User: The target is an ANTAR domain-containing protein from Streptomyces: MRAGEVAWGDDLLDPAVVELRAEIARLRRGLSDRAVIDQALGMMMALVPCPHEQAGDLLMDVARRCGLSRREVAVALVATSEGSPFPEHLDHALRGALRRLHKAEGKS
The starting nanobody is: EVQLVESGGGLVEAGGSLRLSCVASGLFARFYDRAWFRQVPGQEREFVSHIRVDDGSTYYADSVKGRFTISRDNAKNAMYLQMNELKPDDTAVYYCAALLLGNPDYRRASAYRFWGQGTQVTVSS

Folding the sequences together gives this model.
Amino acid sequence: MRAGEVAWGDDLLDPAVVELRAEIARLRRGLSDRAVIDQALGMMMALVPCPHEQAGDLLMDVARRCGLSRREVAVALVATSEGSPFPEHLDHALRGALRRLHKAEGKS
Amino acid sequence: EVQLVESGGGLVEAGGSLRLSCVASGLFARFYDRAWFRQVPGQEREFVSHIRVDDGSTYYADSVKGRFTISRDNAKNAMYLQMNELKPDDTAVYYCAALLLGNPDYRRASAYRFWGQGTQVTVSS
Repeated sequence: MRAGEVAWGDDLLDPAVVELRAEIARLRRGLSDRAVIDQALGMMMALVPCPHEQAGDLLMDVARRCGLSRREVAVALVATSEGSPFPEHLDHALRGALRRLHKAEGKS
Repeated sequence: EVQLVESGGGLVEAGGSLRLSCVASGLFARFYDRAWFRQVPGQEREFVSHIRVDDGSTYYADSVKGRFTISRDNAKNAMYLQMNELKPDDTAVYYCAALLLGNPDYRRASAYRFWGQGTQVTVSS
């Protein structure tokens, strides 16, 4: 029996290594959450087009209408860009938000 | 992010018919109303027809009303212009264009963000 076979398991079972791997996973999830919101903002900026602040307002408007968080809406929007069907409630909320956007900008 | 491709142009005798097609692609194409404009060299683009994606409402320039019909197939992201009783004055490059829904300026070419490359329609006498 070689020490190398036991050593393979030691790194994976070491409490310090397990805690470090858990922290890396938490940090990766945090980056992933921020990335998905940024992707959704980019989608909104391209759609109108509009500046970043207005894209944030649009995303928030959609989130409020859907009863979802900004992150939840962002996840759903990014999923549609990856081939998922466009959810009906998201579609409806976005159409409403776009109409309100033009009223806010187009009238004196 | 919305690409538009026209087809169906060609040469036809006066009194004949053509059907133009415009296929849209892009994640957000469903949020844009569609229109046809046409252009004769040396002139500005002229509004021809518009259709809303929400309720299917249609609008026409007076010069084509009764002869042209705009329609759409939302499942295919396609729009059509059926042109009947064609006249030599209808000769032009026809463009498909997309306008963000909610924008009221459907007759003004400068309001449209996305344009196809155009398809030539030539009506001979």
Where do they meet?

Advisor: On a mostly helical target surface, where hydrophobic Met43, Leu47, Phe86, Leu94 and Leu98 lie beside Asp91, Arg95, Arg99 and His102. Structures and binding effects here are computed, not measured. Numbering is sequential, not by antibody convention. Substitutions are in the nanobody, and each mutant is compared with its parent, the best design so far.

User: In CDR2, Asp54 forms salt bridges with target Arg95 and Arg99. Will the target be bound less tightly after D54A?

Advisor: Yes, far less tightly, by prediction. No reliable pose emerges, suggesting that this parent depends on those charge pairs.

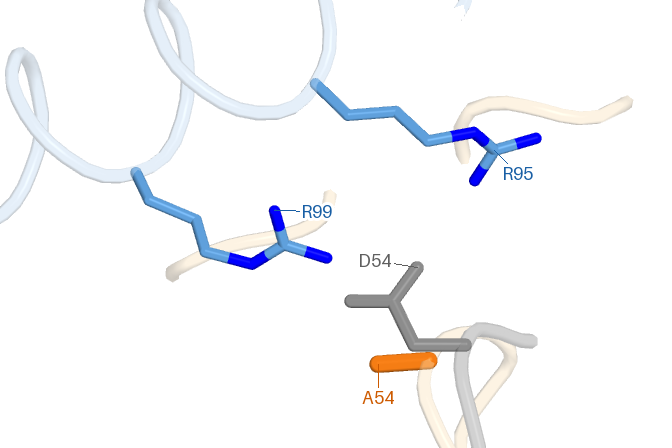
D54A overlaid on the parent's pose near Arg95 and Arg99, with the old side chain gray, the new orange and target residues blue. In every panel, a dashed line is a polar contact in that particular model; the discussion ignores those that don't recur across predictions.

User: In CDR3, Leu100 contacts target Leu47, Val48, Leu98 and His102, and Asn103 meets His102. Does L100R/N103W improve binding?

Advisor: No, predicted binding is much worse, with no dependable pose. Arginine probably suits that hydrophobic patch poorly, though tryptophan's bulk could also matter.

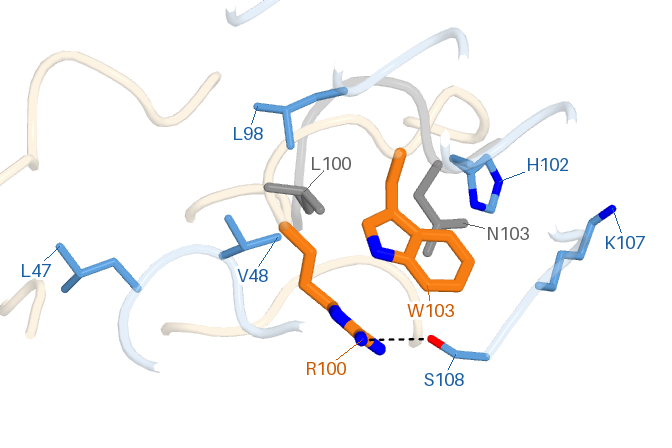
L100R/N103W near target Leu47, Val48, Leu98 and His102.

User: In CDR1, Leu27 rests against target Thr80 and Ser81, and Phe31 against Phe86, Asp91, Leu94, Arg95 and Leu98. Could L27F/F31S boost affinity?

Advisor: No, predicted affinity drops sharply and the pose is uncertain. Losing Phe31's broad contact is a plausible cause, though not isolated.

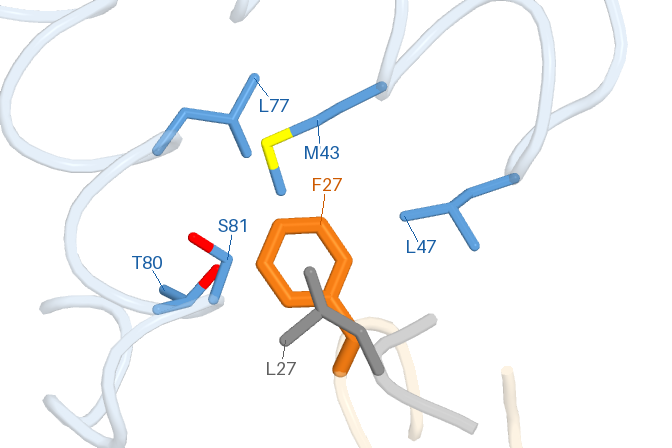
L27F near target Leu47, Thr80 and Ser81.

User: Tyr32 lies against target Leu47 and hydrogen-bonds to its backbone. Is Y32D bad news for binding?

Advisor: Yes, modelled binding suffers badly, and no clear pose forms. A short, charged side chain likely cannot replace a ring against leucine.

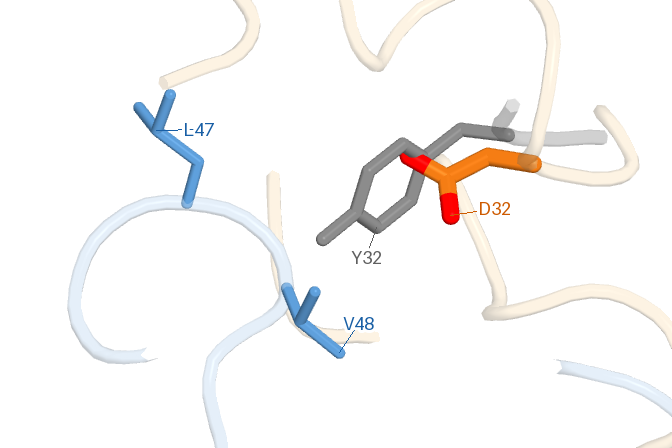
Y32D near target Leu47 and Val48.

User: Leu101 contacts target Arg95 and Leu98, with a backbone hydrogen bond to His102. Will Y32F/L101I, which also changes that tyrosine, loosen binding?

Advisor: No, predicted binding tightens, and this becomes the parent. Phe32 keeps Leu47, and Ile101 keeps Arg95 and Leu98. Both hydrogen bonds vanish, so hydrophobic fit seems more important, but neither substitution can be credited alone.

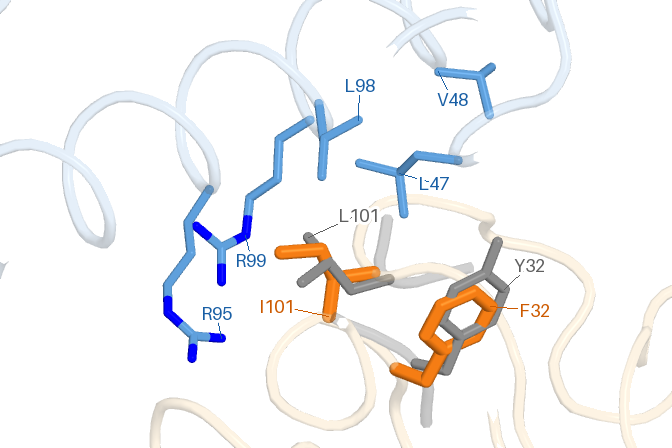
Y32F/L101I near target Leu47, Arg95 and Leu98.

User: Phe28 now touches target Met43, Met44, Leu47 and Phe86, while Asn103 meets His102. Does F28Y/N103S bind better?

Advisor: No, it is predicted to bind worse. Tyr28 gains a hydrogen bond to Thr80 but loses Met44, and Ser103 only grazes His102. The new bond may not repay the lost packing.

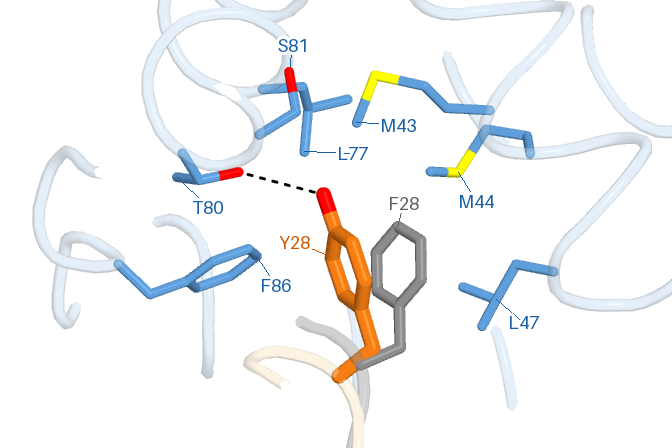
F28Y near target Met43, Met44, Leu47 and Thr80.

User: Arg30 contacts target Phe86, pairs with Asp91 and makes a backbone hydrogen bond with Arg95, whose like charge is close. Asp54 still bridges Arg95 and Arg99. Could R30Q/D54A raise affinity?

Advisor: Yes, predicted affinity rises, making this the parent. The pose shifts: Gln30 meets Thr80 and hydrogen-bonds to Phe86's backbone, Ala54 touches Asp91, Phe28 gains Ala46, and Phe31 gains Leu47 and Leu77. D54A alone hurt the starting design, so context matters. Perhaps removing Arg30's repulsion makes the aspartate dispensable.

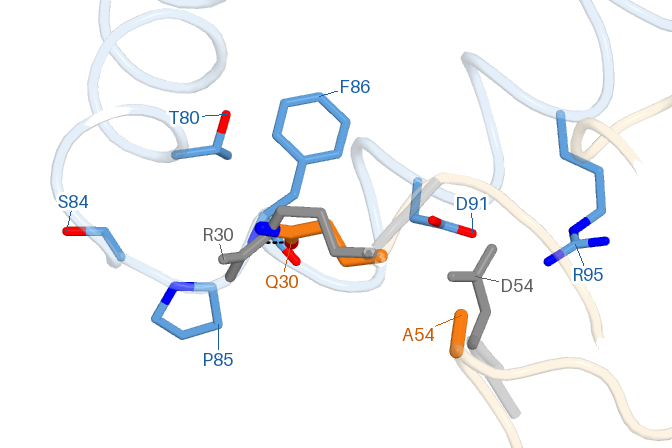
R30Q/D54A near target Thr80, Phe86, Asp91 and Arg95, with the old binder overlaid on the new pose.

User: Phe32 sits against target Leu47, and Asn103 now just brushes His102. Does F32S/N103G spell trouble?

Advisor: Yes, predicted binding suffers greatly, with no trustworthy pose. Losing the ring probably hurts, as with Y32D, though glycine may also loosen CDR3.

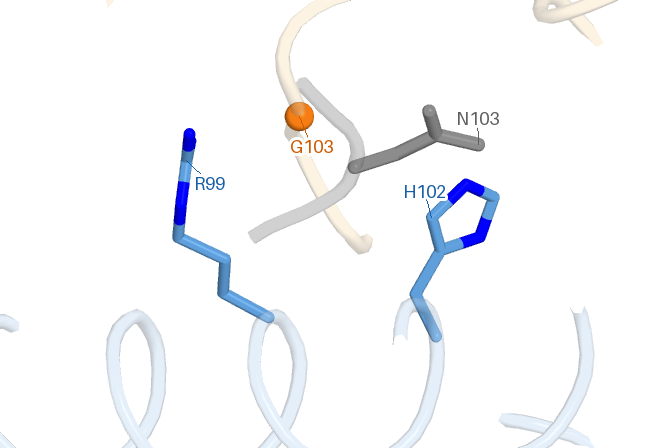
N103G overlaid on the parent's pose near target Arg99 and His102.

User: Phe28 contacts target Met43, Ala46 and Leu47, and Pro104 contacts His102. Will the target be held less tightly after F28I/P104W?

Advisor: Yes, far less tightly in the prediction, and placement is uncertain. Isoleucine may underfill the ring's space, or replacing proline may reshape the loop.

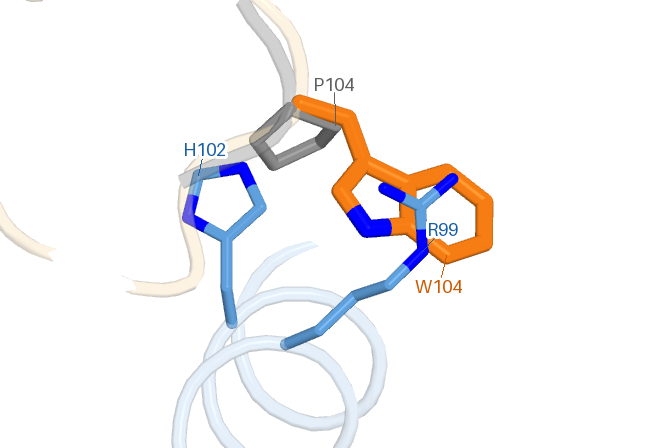
P104W overlaid on the parent's pose near target Arg99 and His102.

User: Asp105 only skims target His102. Does D105N help binding?

Advisor: No, computed binding is much worse. Asn105 hydrogen-bonds to His102 and Phe31 gains Met43, while Leu100 loses Leu98. These contacts don't readily explain so large a drop.

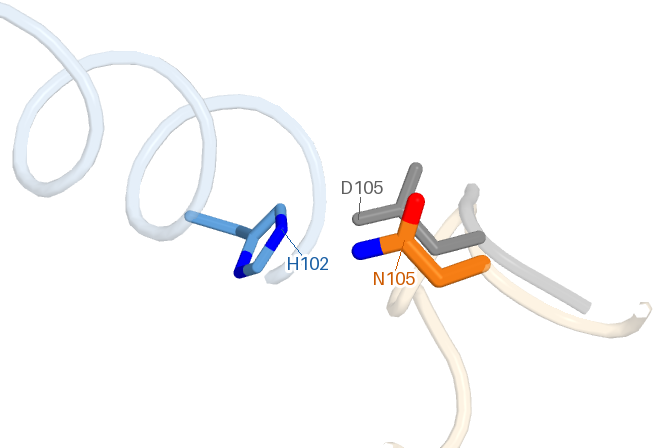
D105N beside target His102.

User: Phe28 covers target Met43, Ala46 and Leu47, and Leu100 covers Leu47, Val48 and Leu98. Could F28Y/L100Q boost affinity?

Advisor: No, expected affinity falls steeply, without a credible pose. Both substitutions add polarity against hydrophobic surface, a likely cost.

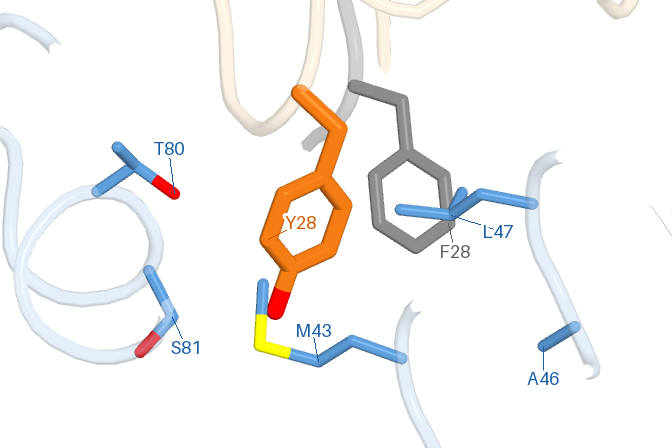
F28Y near target Met43, Ala46 and Leu47.

User: Ala54 touches target Asp91, and Gly102 lightly brushes Arg95, Leu98 and Arg99. Is A54N/G102D bad news?

Advisor: Yes, predicted binding suffers severely and the pose is unresolved. Despite the nearby arginines, larger side chains may crowd these positions.

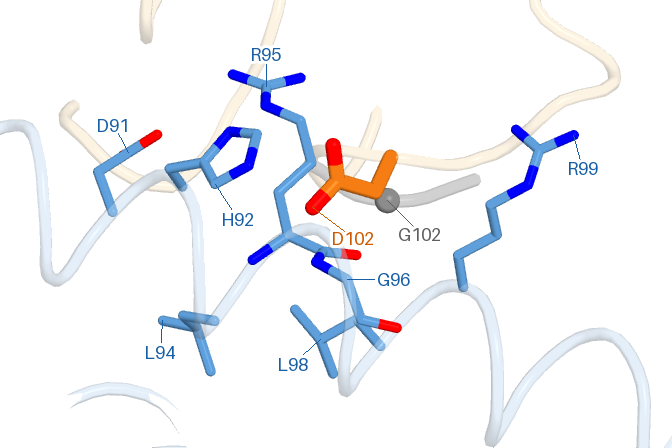
G102D overlaid on the parent's pose near target Arg95, Leu98 and Arg99.

User: Gln30 contacts target Thr80 and hydrogen-bonds to Phe86's backbone. Will Q30N weaken the hold?

Advisor: Yes, greatly, according to the prediction. Asn30 only grazes Thr80, Gly83 and Ser84, while Phe28 loses Ala46 and Leu100 loses Leu98. One carbon shorter, the amide apparently cannot reach its backbone partner.

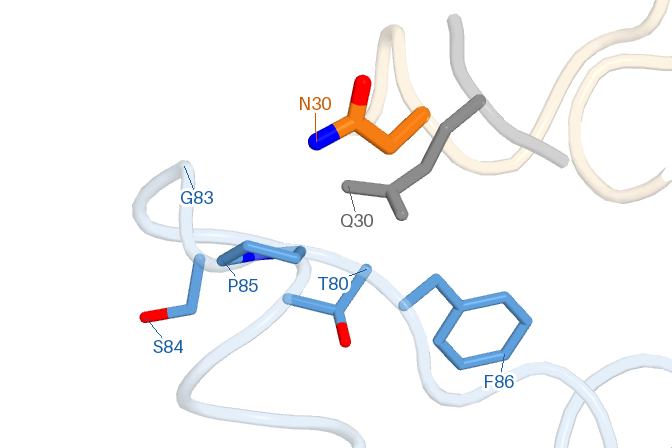
Q30N near target Thr80, Ser84 and Phe86.

User: Phe28 and Phe32 share target Leu47, with Phe28 also on Met43 and Ala46. Does F28I/F32W bind better?

Advisor: No, modelled binding is far worse. Trp32 keeps Leu47, but Ile28 moves to Thr80 and Ser81, and Gln30 loses its hydrogen bond to Phe86. CDR1 seems to be displaced, by either substitution or both.

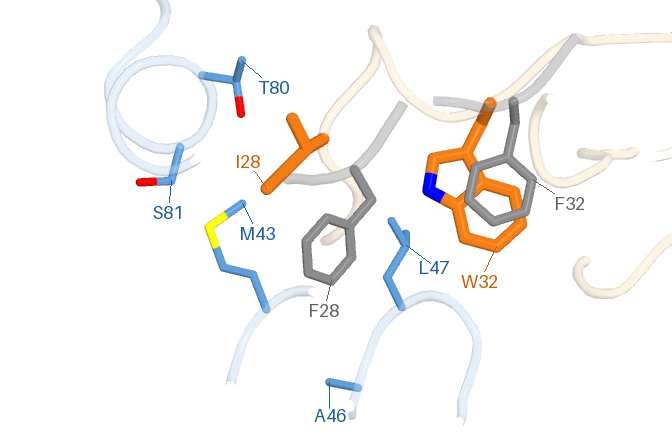
F28I/F32W near target Met43, Leu47, Thr80 and Ser81.

User: In CDR2, Arg52 lies against target Arg95, another positive charge. Could R52N increase affinity?

Advisor: Yes, predicted affinity increases, and this mutant becomes the parent. Asn52 hydrogen-bonds to Arg95, likely replacing repulsion with attraction.

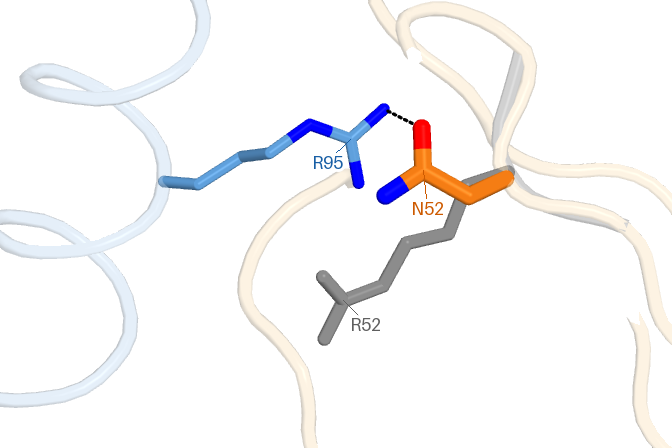
R52N beside target Arg95.

User: Phe31 now contacts target Leu47, Leu77, Thr80, Phe86 and Leu94, and Val53 brushes Arg95. Is F31V/V53D harmful?

Advisor: Yes, computed binding suffers heavily, with no convincing pose. Valine probably cannot fill the ring's pocket, though Asp53 may contribute.

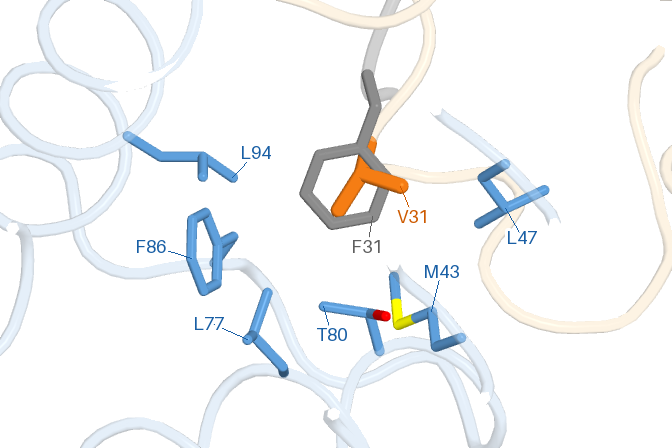
F31V near target Leu47, Leu77, Phe86 and Leu94.

User: Ile101 contacts target Leu94, Arg95 and Leu98, and Gly102 skims Arg95, Leu98 and Arg99. Will binding be looser after I101V/G102E?

Advisor: Yes, far looser by prediction. Glu102 forms salt bridges with both arginines, but Val101 keeps only Arg95, and Gln30 loses Thr80 and a hydrogen bond to Ser84's backbone. The charge pairs apparently cannot offset those losses.

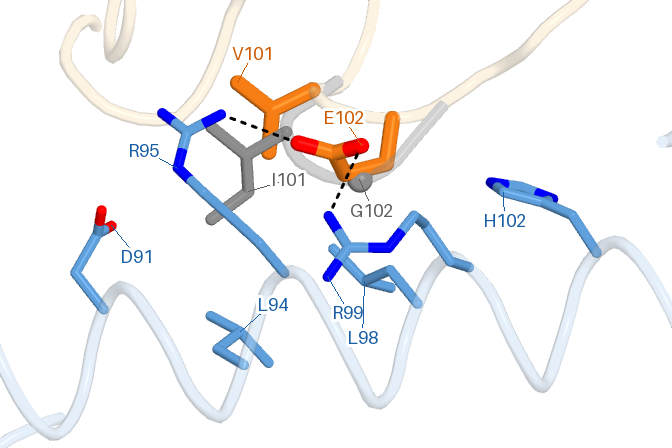
I101V/G102E near target Leu94, Arg95, Leu98 and Arg99.

User: Which design comes out best?

Advisor: The one carrying R30Q/Y32F/R52N/D54A/L101I, which has a confidently modelled interface and is predicted to bind far better than the start: EVQLVESGGGLVEAGGSLRLSCVASGLFAQFFDRAWFRQVPGQEREFVSHINVADGSTYYADSVKGRFTISRDNAKNAMYLQMNELKPDDTAVYYCAALLIGNPDYRRASAYRFWGQGTQVTVSS

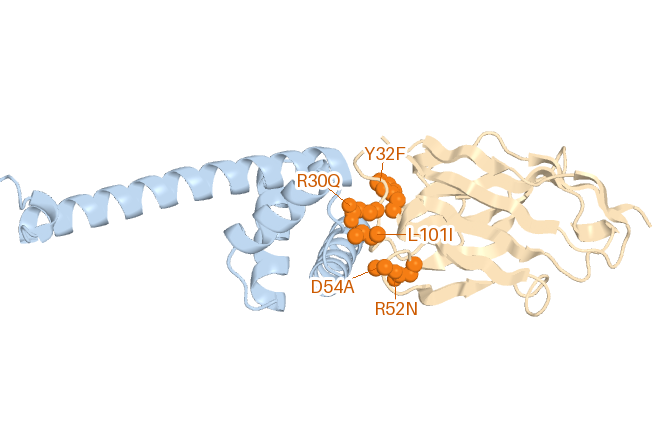
The final complex, with the target pale blue, the binder pale orange and side chains that differ from the start as orange spheres.

User: What does this target want from a binder?

Advisor: The predictions favor a hydrophobic core. Binder Phe28, Phe31 and Phe32 surround target Leu47, with Phe31 extending to Leu77, Phe86 and Leu94. Aliphatic Leu100 and Ile101 cover target Leu98 and its neighbors. Most evidence for these positions comes from paired substitutions, so individual contributions are uncertain.

Around that core, they favor glutamine at 30, long enough to reach the target's loop backbone, and neutral or acidic partners for target Arg95, supplied by Asn52 and Asp33. Ala54 suits the shifted pose, and Gly102 and Asp105 are best kept.

They argue against shrinking the core side chains or making them polar, placing positive charge beside Arg95, and trading packing for an extra hydrogen bond or salt bridge.